The target was a MoaF-like domain-containing protein from the fungus Conidiobolus coronatus, and the sequence shown may be only one domain of it. The binder was a nanobody, a single antibody domain that reaches its target mainly through three loops, CDR1 to CDR3. Residues in both chains are numbered sequentially from the first one shown.

Target sequence: MKYFLTILFATIFGLSTTVSARLTTNPLIGKTLKFSYPKEGYEYISKYLNETHLEWKILKTPDNQPVRTGTEAYTFRKIAKNIYFISWSEANGTDVIHIIDMNESKIFAHITFKDEQNPDGRRKKLNREGFVIDQT
Starting binder sequence: QVQLVESGGGLVQPGGRLRLSCAASGFTFSKALMQWYRQSPGTERELVAAIAGRSGYADYGDSVKGRFTISRDNAKTTVYLEMNSLKPEDTATYYCSAATDAKEYWGRGTQVTVSS

Every shift in binding described here was a computed prediction, not a measurement, and the structures were modelled too.

In the starting model, the binder lay against two target strands, Ser105-Lys106 and Glu129-Asp134, and against the loops holding Pro38-Lys39 and Met102-Glu104. Binder Leu33 in CDR1 packed on target Ser105, Phe131 and Ile133. In CDR2, binder Ala50, Tyr57 and Asp59 all met target Phe131, while binder Arg54 lay against target Glu104. In CDR3, binder Glu104 formed a salt bridge with target Lys34. This starting design was the first baseline, the version against which the next mutant was compared.

## Mutant 1: p.Leu33Tyr/p.Ala102Gly

Note on p.Leu33Tyr/p.Ala102Gly: predicted binding went down sharply. Leu33 had packed on target Ser105, Phe131 and Ile133, and Ala102, in CDR3, on target Asp134. With both changes in place, the model could not settle on a trustworthy placement of the binder, so the new side chains had no contacts that could be read. Tyrosine is larger and more polar than leucine, and glycine is more flexible than alanine; either change, or the pairing, may have been at fault. The baseline stayed as it was.

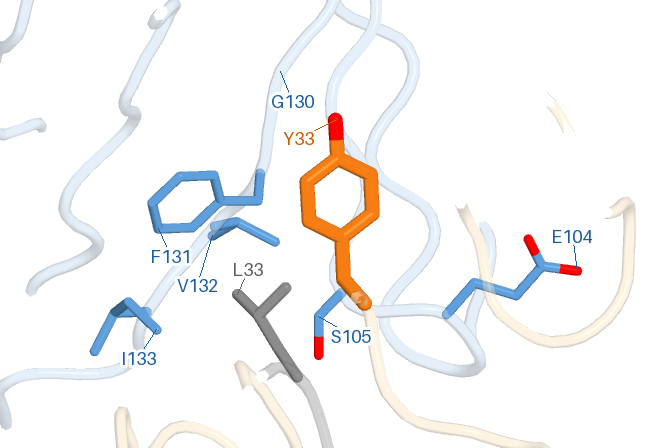
Close-up of p.Leu33Tyr, with the old side chain in gray, the new one in orange and target residues Glu104, Ser105, Gly130, Phe131, Val132 and Ile133 in blue. Dashes in these pictures mark polar contacts in a single prediction; the description keeps to bonds found in a majority of the models.

## Mutant 2: p.Tyr57Arg

Once p.Tyr57Arg was introduced, the predicted interaction between this binder and the target weakened greatly. Tyr57, in CDR2, had packed on target Lys106 and Phe131 and hydrogen-bonded to target Glu129. The arginine version gave no dependable docked arrangement. Arginine could in principle pair with the acidic Glu129, but it gives up an aromatic ring and brings a positive charge near Lys106, which may have cost more. The starting design remained the baseline.

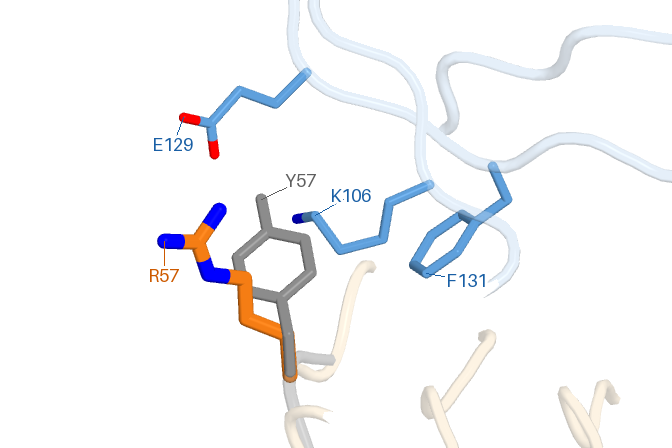
Close-up of p.Tyr57Arg laid onto the earlier design's pose, with target residues Lys106, Glu129 and Phe131.

## Mutant 3: p.Ala52Tyr

Grafting p.Ala52Tyr onto the baseline greatly loosened its predicted grip on the target. Ala52 is a small CDR2 residue that had only grazed target Glu104 and Phe131. With tyrosine there, the modelled interface lost its definition. A plausible reason is size: a bulky ring may not have fitted where a methyl group had made only light contact. The change was not kept.

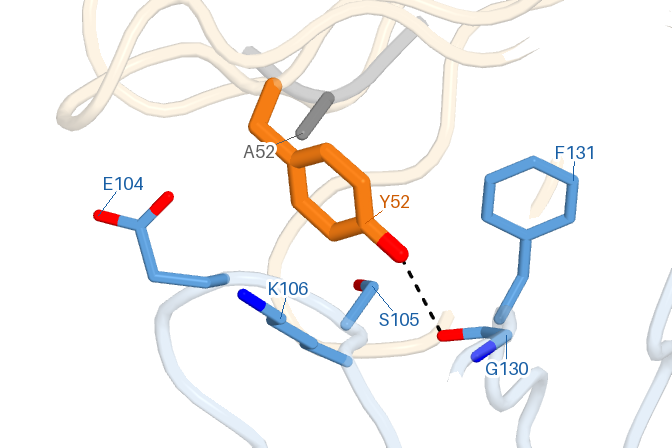
Close-up of p.Ala52Tyr, with target residues Glu104, Ser105, Lys106, Gly130 and Phe131.

## Mutant 4: p.Glu104Gln

Note on p.Glu104Gln: predicted binding went up. This CDR3 residue had formed a salt bridge with target Lys34, hydrogen-bonded to target Gln135 and packed on target Ile133. Glutamine, similar in size but uncharged, kept only the packing on Ile133. Elsewhere, binder Tyr57 now packed on target Glu129 rather than Lys106, and binder Ala102 gained a backbone-to-backbone hydrogen bond with target Met102. Binder Leu33 lost Ile133, and binder Asp59 came close to the like-charged target Glu40. The lost contacts at position 104 would suggest the opposite result, so the contacts do not really explain the gain. This mutant became the new baseline.

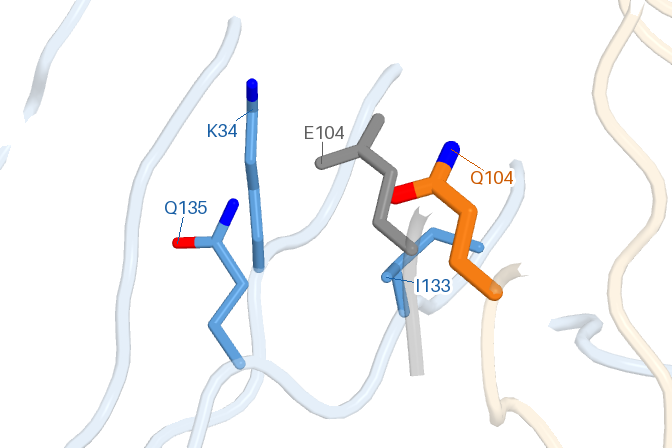
Close-up of p.Glu104Gln, with target residues Lys34, Ile133 and Gln135.

## Mutant 5: p.Tyr57Arg

Once p.Tyr57Arg was introduced into the new baseline, the predicted interaction weakened greatly. Tyr57 now packed on target Glu129 and Phe131, and Arg57 again left the model without a placement it could trust. Losing the aromatic ring beside Phe131 may have outweighed any attraction between arginine and Glu129. The Gln104 baseline was retained.

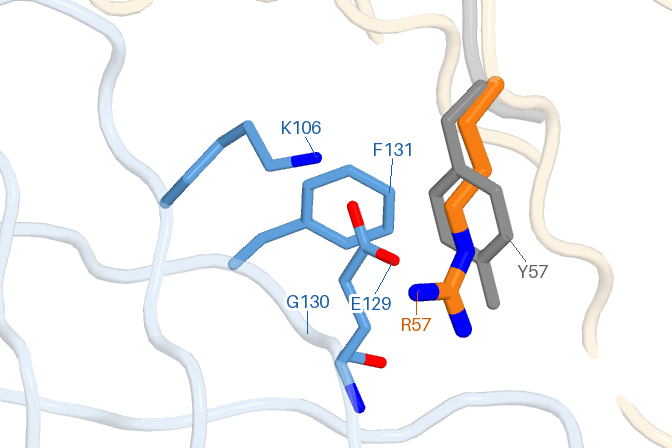
Close-up of p.Tyr57Arg laid onto the earlier design's pose, with target residues Lys106, Glu129, Gly130 and Phe131.

## Mutant 6: p.Leu33Ile

Grafting p.Leu33Ile onto the baseline made its predicted grip on the target much looser. Leu33 had packed on target Ser105 and Phe131; the isoleucine version yielded no reliable interface. Both side chains are greasy and equal in atom count, differing only in where they branch, so shape may have mattered, though the contacts cannot confirm it. Leu33 stayed in the baseline.

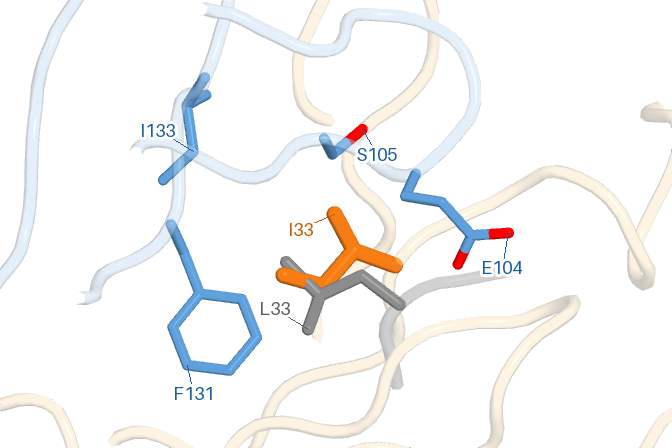
Close-up of p.Leu33Ile, with target residues Glu104, Ser105, Phe131 and Ile133.

## Mutant 7: p.Tyr57Phe/p.Asp59His

Note on p.Tyr57Phe/p.Asp59His: predicted binding went down by a large margin. Both positions are in CDR2. Tyr57 had packed on target Glu129 and Phe131; Asp59 had packed on target Pro38, Lys39 and Phe131, with its side chain hydrogen-bonded to the backbone of Lys39. Afterward, Phe57 and His59 both packed on Pro38 alone, and binder Leu33 and Ala50 lost their contacts with Ser105 and Phe131 respectively. Phenylalanine lacks tyrosine's hydroxyl and histidine lacks aspartate's negative charge, but the pair cannot show which loss mattered more. Neither change was carried forward.

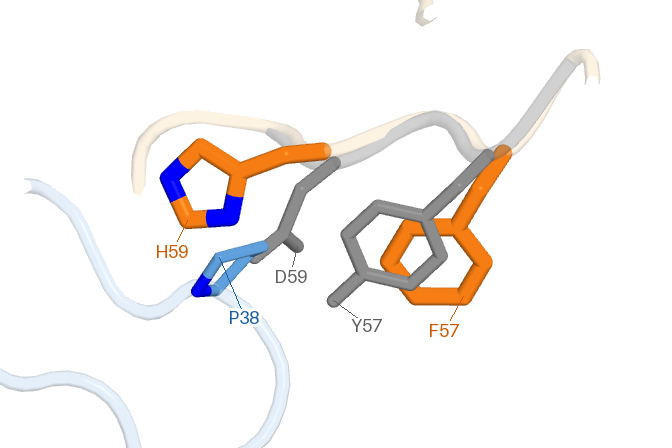
Close-up of p.Tyr57Phe/p.Asp59His, with the old binder laid onto the new pose and target residue Pro38.

## Mutant 8: p.Ala99Ile

Once p.Ala99Ile was introduced, the predicted interaction between this binder and the target became much weaker. Ala99, in CDR3, had made only slight contact with target Ser105 and Ile133. Isoleucine might have been expected to enjoy the greasy Ile133, yet the binder's modelled position became uncertain. The added bulk may have been too much for a tight spot. Ala99 was kept.

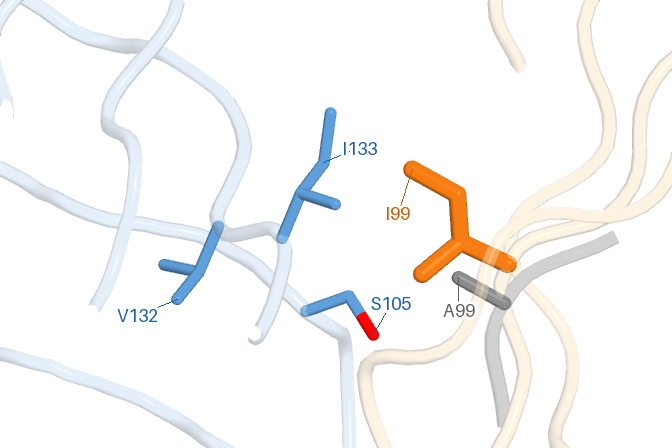
Close-up of p.Ala99Ile, with target residues Ser105, Val132 and Ile133.

## Mutant 9: p.Tyr57Phe/p.Ala99Phe

Grafting p.Tyr57Phe/p.Ala99Phe onto the baseline greatly loosened its predicted grip on the target. Tyr57 had packed on target Glu129 and Phe131, while Ala99 had lightly touched target Ser105 and Ile133. No well-supported pose emerged with the two phenylalanines. One change removed a hydroxyl and the other added a large ring; either could have contributed, and their effects cannot be separated. The baseline was unchanged.

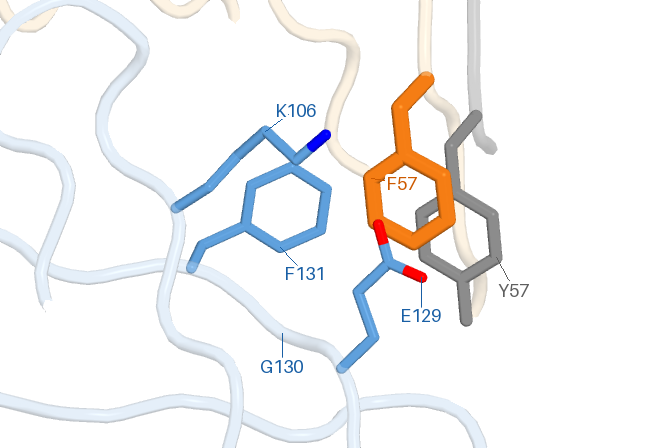
Close-up of p.Tyr57Phe, with target residues Lys106, Glu129, Gly130 and Phe131.

## Mutant 10: p.Ala50Val

Note on p.Ala50Val: predicted binding went down. Ala50, in CDR2, had packed on target Phe131, and Val50 still did. The differences lay nearby: binder Tyr57 lost its packing on target Glu129, and binder Asp59 lost its packing on Phe131. Valine's modest extra bulk may have pushed these neighbors out of place. Ala50 remained.

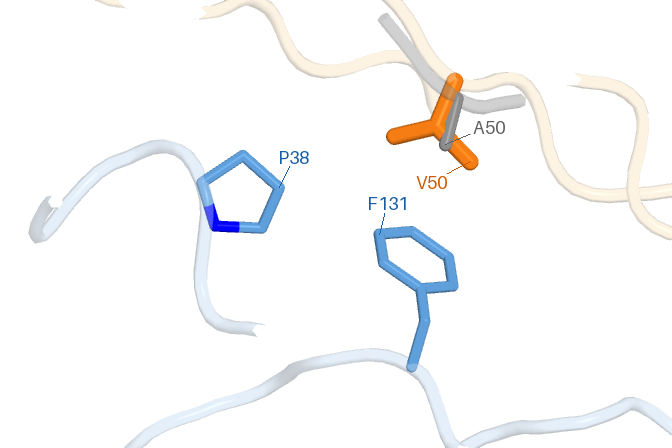
Close-up of p.Ala50Val, with target residues Pro38 and Phe131.

## Mutant 11: p.Asp101Asn

Once p.Asp101Asn was introduced, the predicted interaction between this binder and the target strengthened. Asp101, in CDR3, had lightly touched target Met102, Asn103 and Ser105. Asn101 kept those light touches and added one to target Asn82. Asparagine is about the same size as aspartate but uncharged, which may have suited these uncharged neighbors better, though such faint contacts explain little. The change was carried forward, making this mutant the baseline.

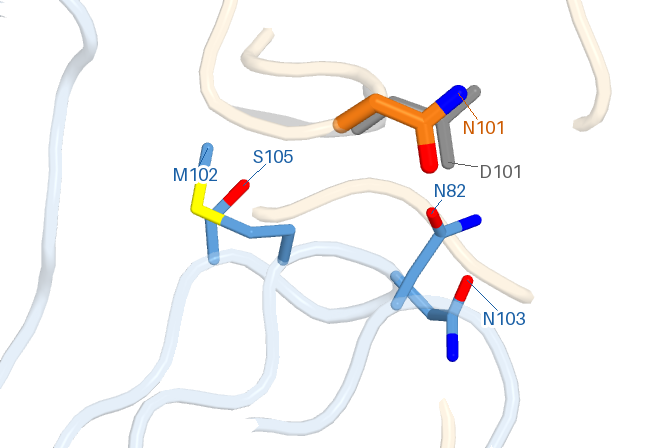
Close-up of p.Asp101Asn, with target residues Asn82, Met102, Asn103 and Ser105.

## Mutant 12: p.Arg54Tyr

Grafting p.Arg54Tyr onto the baseline loosened its predicted grip on the target. Arg54, in CDR2, had packed on target Glu104, formed a salt bridge with it and hydrogen-bonded to it through the binder's backbone. Tyr54 kept only the packing. Tyrosine carries no positive charge to pair with the acidic Glu104, a likely reason for the drop. Arg54 was retained.

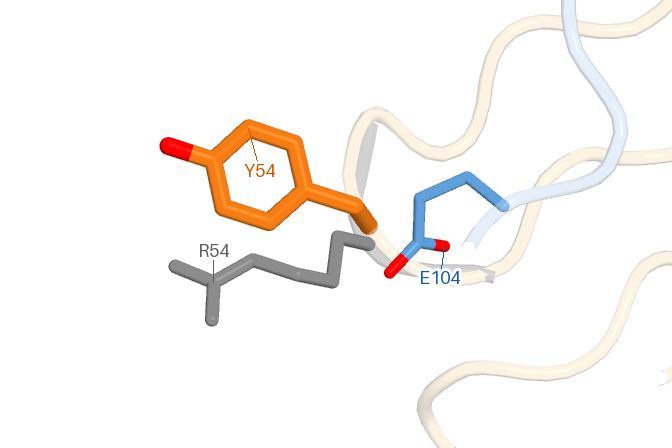
Close-up of p.Arg54Tyr, with target residue Glu104.

## Mutant 13: p.Asn101Leu

Note on p.Asn101Leu: predicted binding went down. Asn101 had brushed target Asn82, Met102, Asn103 and Ser105. Leu101 packed more firmly on Asn82 and Met102 but lost its touches on Asn103 and Ser105. A greasy side chain may be a poor match for a largely polar patch, even when it makes closer contact. The baseline kept Asn101.

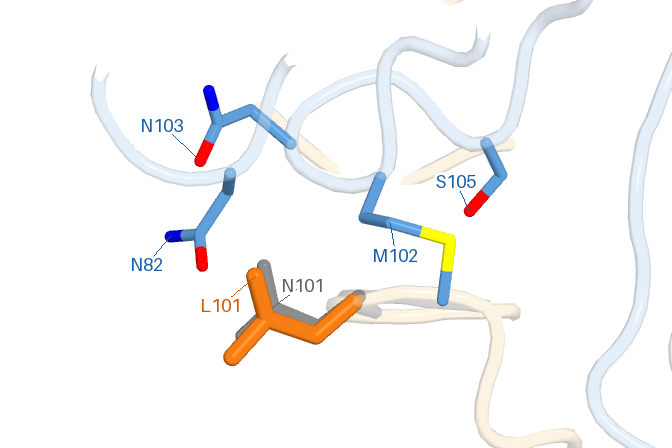
Close-up of p.Asn101Leu, with target residues Asn82, Met102, Asn103 and Ser105.

## Mutant 14: p.Leu33Tyr/p.Tyr57Arg

Once p.Leu33Tyr/p.Tyr57Arg was introduced, the predicted interaction between this binder and the target strengthened greatly. Leu33 had packed on target Ser105 and Phe131; Tyr33 packed on target Lys106, Gly130 and Phe131. Tyr57 had packed on target Glu129 and Phe131; Arg57 packed on Glu129 and formed a salt bridge with it, despite sitting near the like-charged target Lys39. Binder Gln35 and Leu47 also gained packing on Phe131, while binder Asp59 lost its contact there and its hydrogen bond to the backbone of Lys39.

Arg57 had fared badly twice beside Leu33. One reading is that Tyr33 supplied an aromatic contact with Phe131, freeing position 57 to pair with Glu129. Tyr33 was not tried alone, however, so the gain belongs to the pair. Both changes entered the baseline.

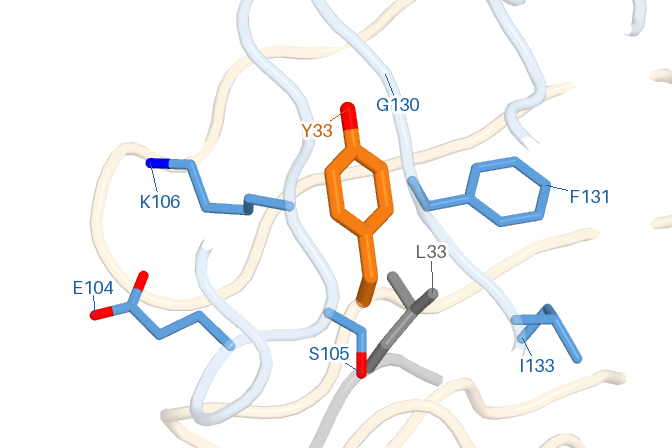
Close-up of p.Leu33Tyr, with target residues Glu104, Ser105, Lys106, Gly130, Phe131 and Ile133.

## Mutant 15: p.Tyr33His

Grafting p.Tyr33His onto the baseline loosened its predicted grip on the target. Tyr33 had packed on target Lys106, Gly130 and Phe131, whereas His33 packed on Phe131 alone. Histidine's smaller ring probably could not cover the same surface. Tyr33 stayed.

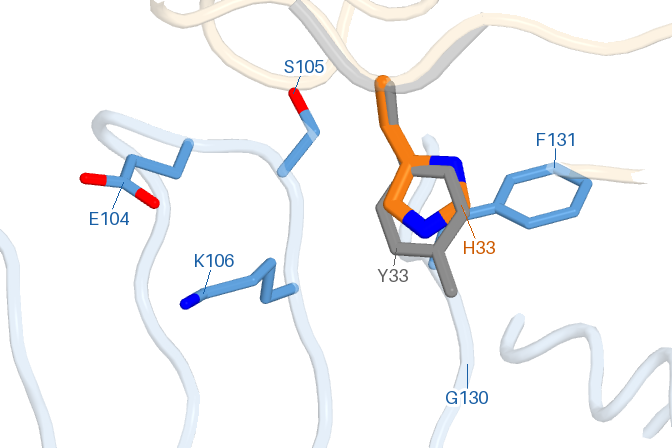
Close-up of p.Tyr33His, with target residues Glu104, Ser105, Lys106, Gly130 and Phe131.

## The final design

The best design overall was the baseline set by p.Leu33Tyr/p.Tyr57Arg, which also carried p.Glu104Gln and p.Asp101Asn. It was predicted to bind far better than the starting design, with a confidently modelled interface.

Final binder sequence: QVQLVESGGGLVQPGGRLRLSCAASGFTFSKAYMQWYRQSPGTERELVAAIAGRSGRADYGDSVKGRFTISRDNAKTTVYLEMNSLKPEDTATYYCSAATNAKQYWGRGTQVTVSS

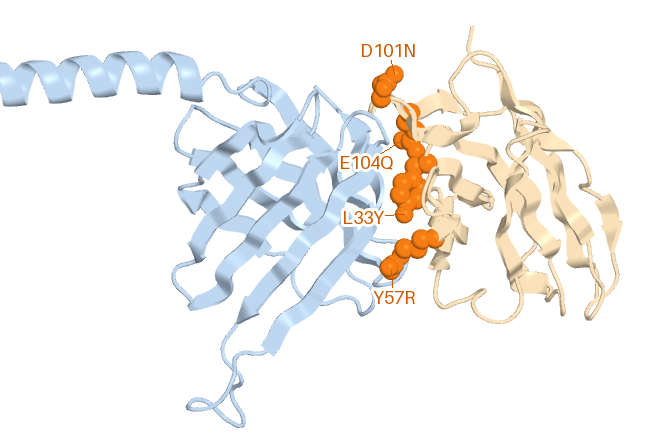
The whole final complex, with the target in pale blue, the binder in pale orange and the side chains that differ from the start shown as orange spheres.

## What this target wants from a binder

The predictions favored a binder centered on target Phe131, with charged contacts on either side. In the final model, binder Tyr33, Gln35, Leu47 and Ala50 all packed on Phe131. Position 33 favored tyrosine once Arg57 was present; histidine was weaker there, and isoleucine did poorly in the earlier setting.

The acidic target residues Glu104 and Glu129 favored positive partners. Arg54 paired with Glu104, and losing that charge cost predicted binding. Arg57 paired with Glu129, but was favored only together with Tyr33, so these two positions are best considered jointly.

In CDR3, the predictions favored uncharged polar side chains: asparagine over aspartate or leucine at position 101, and glutamine over glutamate at position 104. The reasons remain uncertain, since the contacts explained neither gain well.

Small residues were favored at positions 50, 52 and 99, where every larger side chain tried was predicted to do worse, although Phe99 was tested only alongside another change. Asp59 also merits caution: it kept its contacts with target Pro38 and Lys39 in the final model, and its one replacement, histidine, did badly as part of a pair. The main things to avoid are bulk at the small positions, loss of the positive charge facing Glu104, and judging position 57 without considering position 33.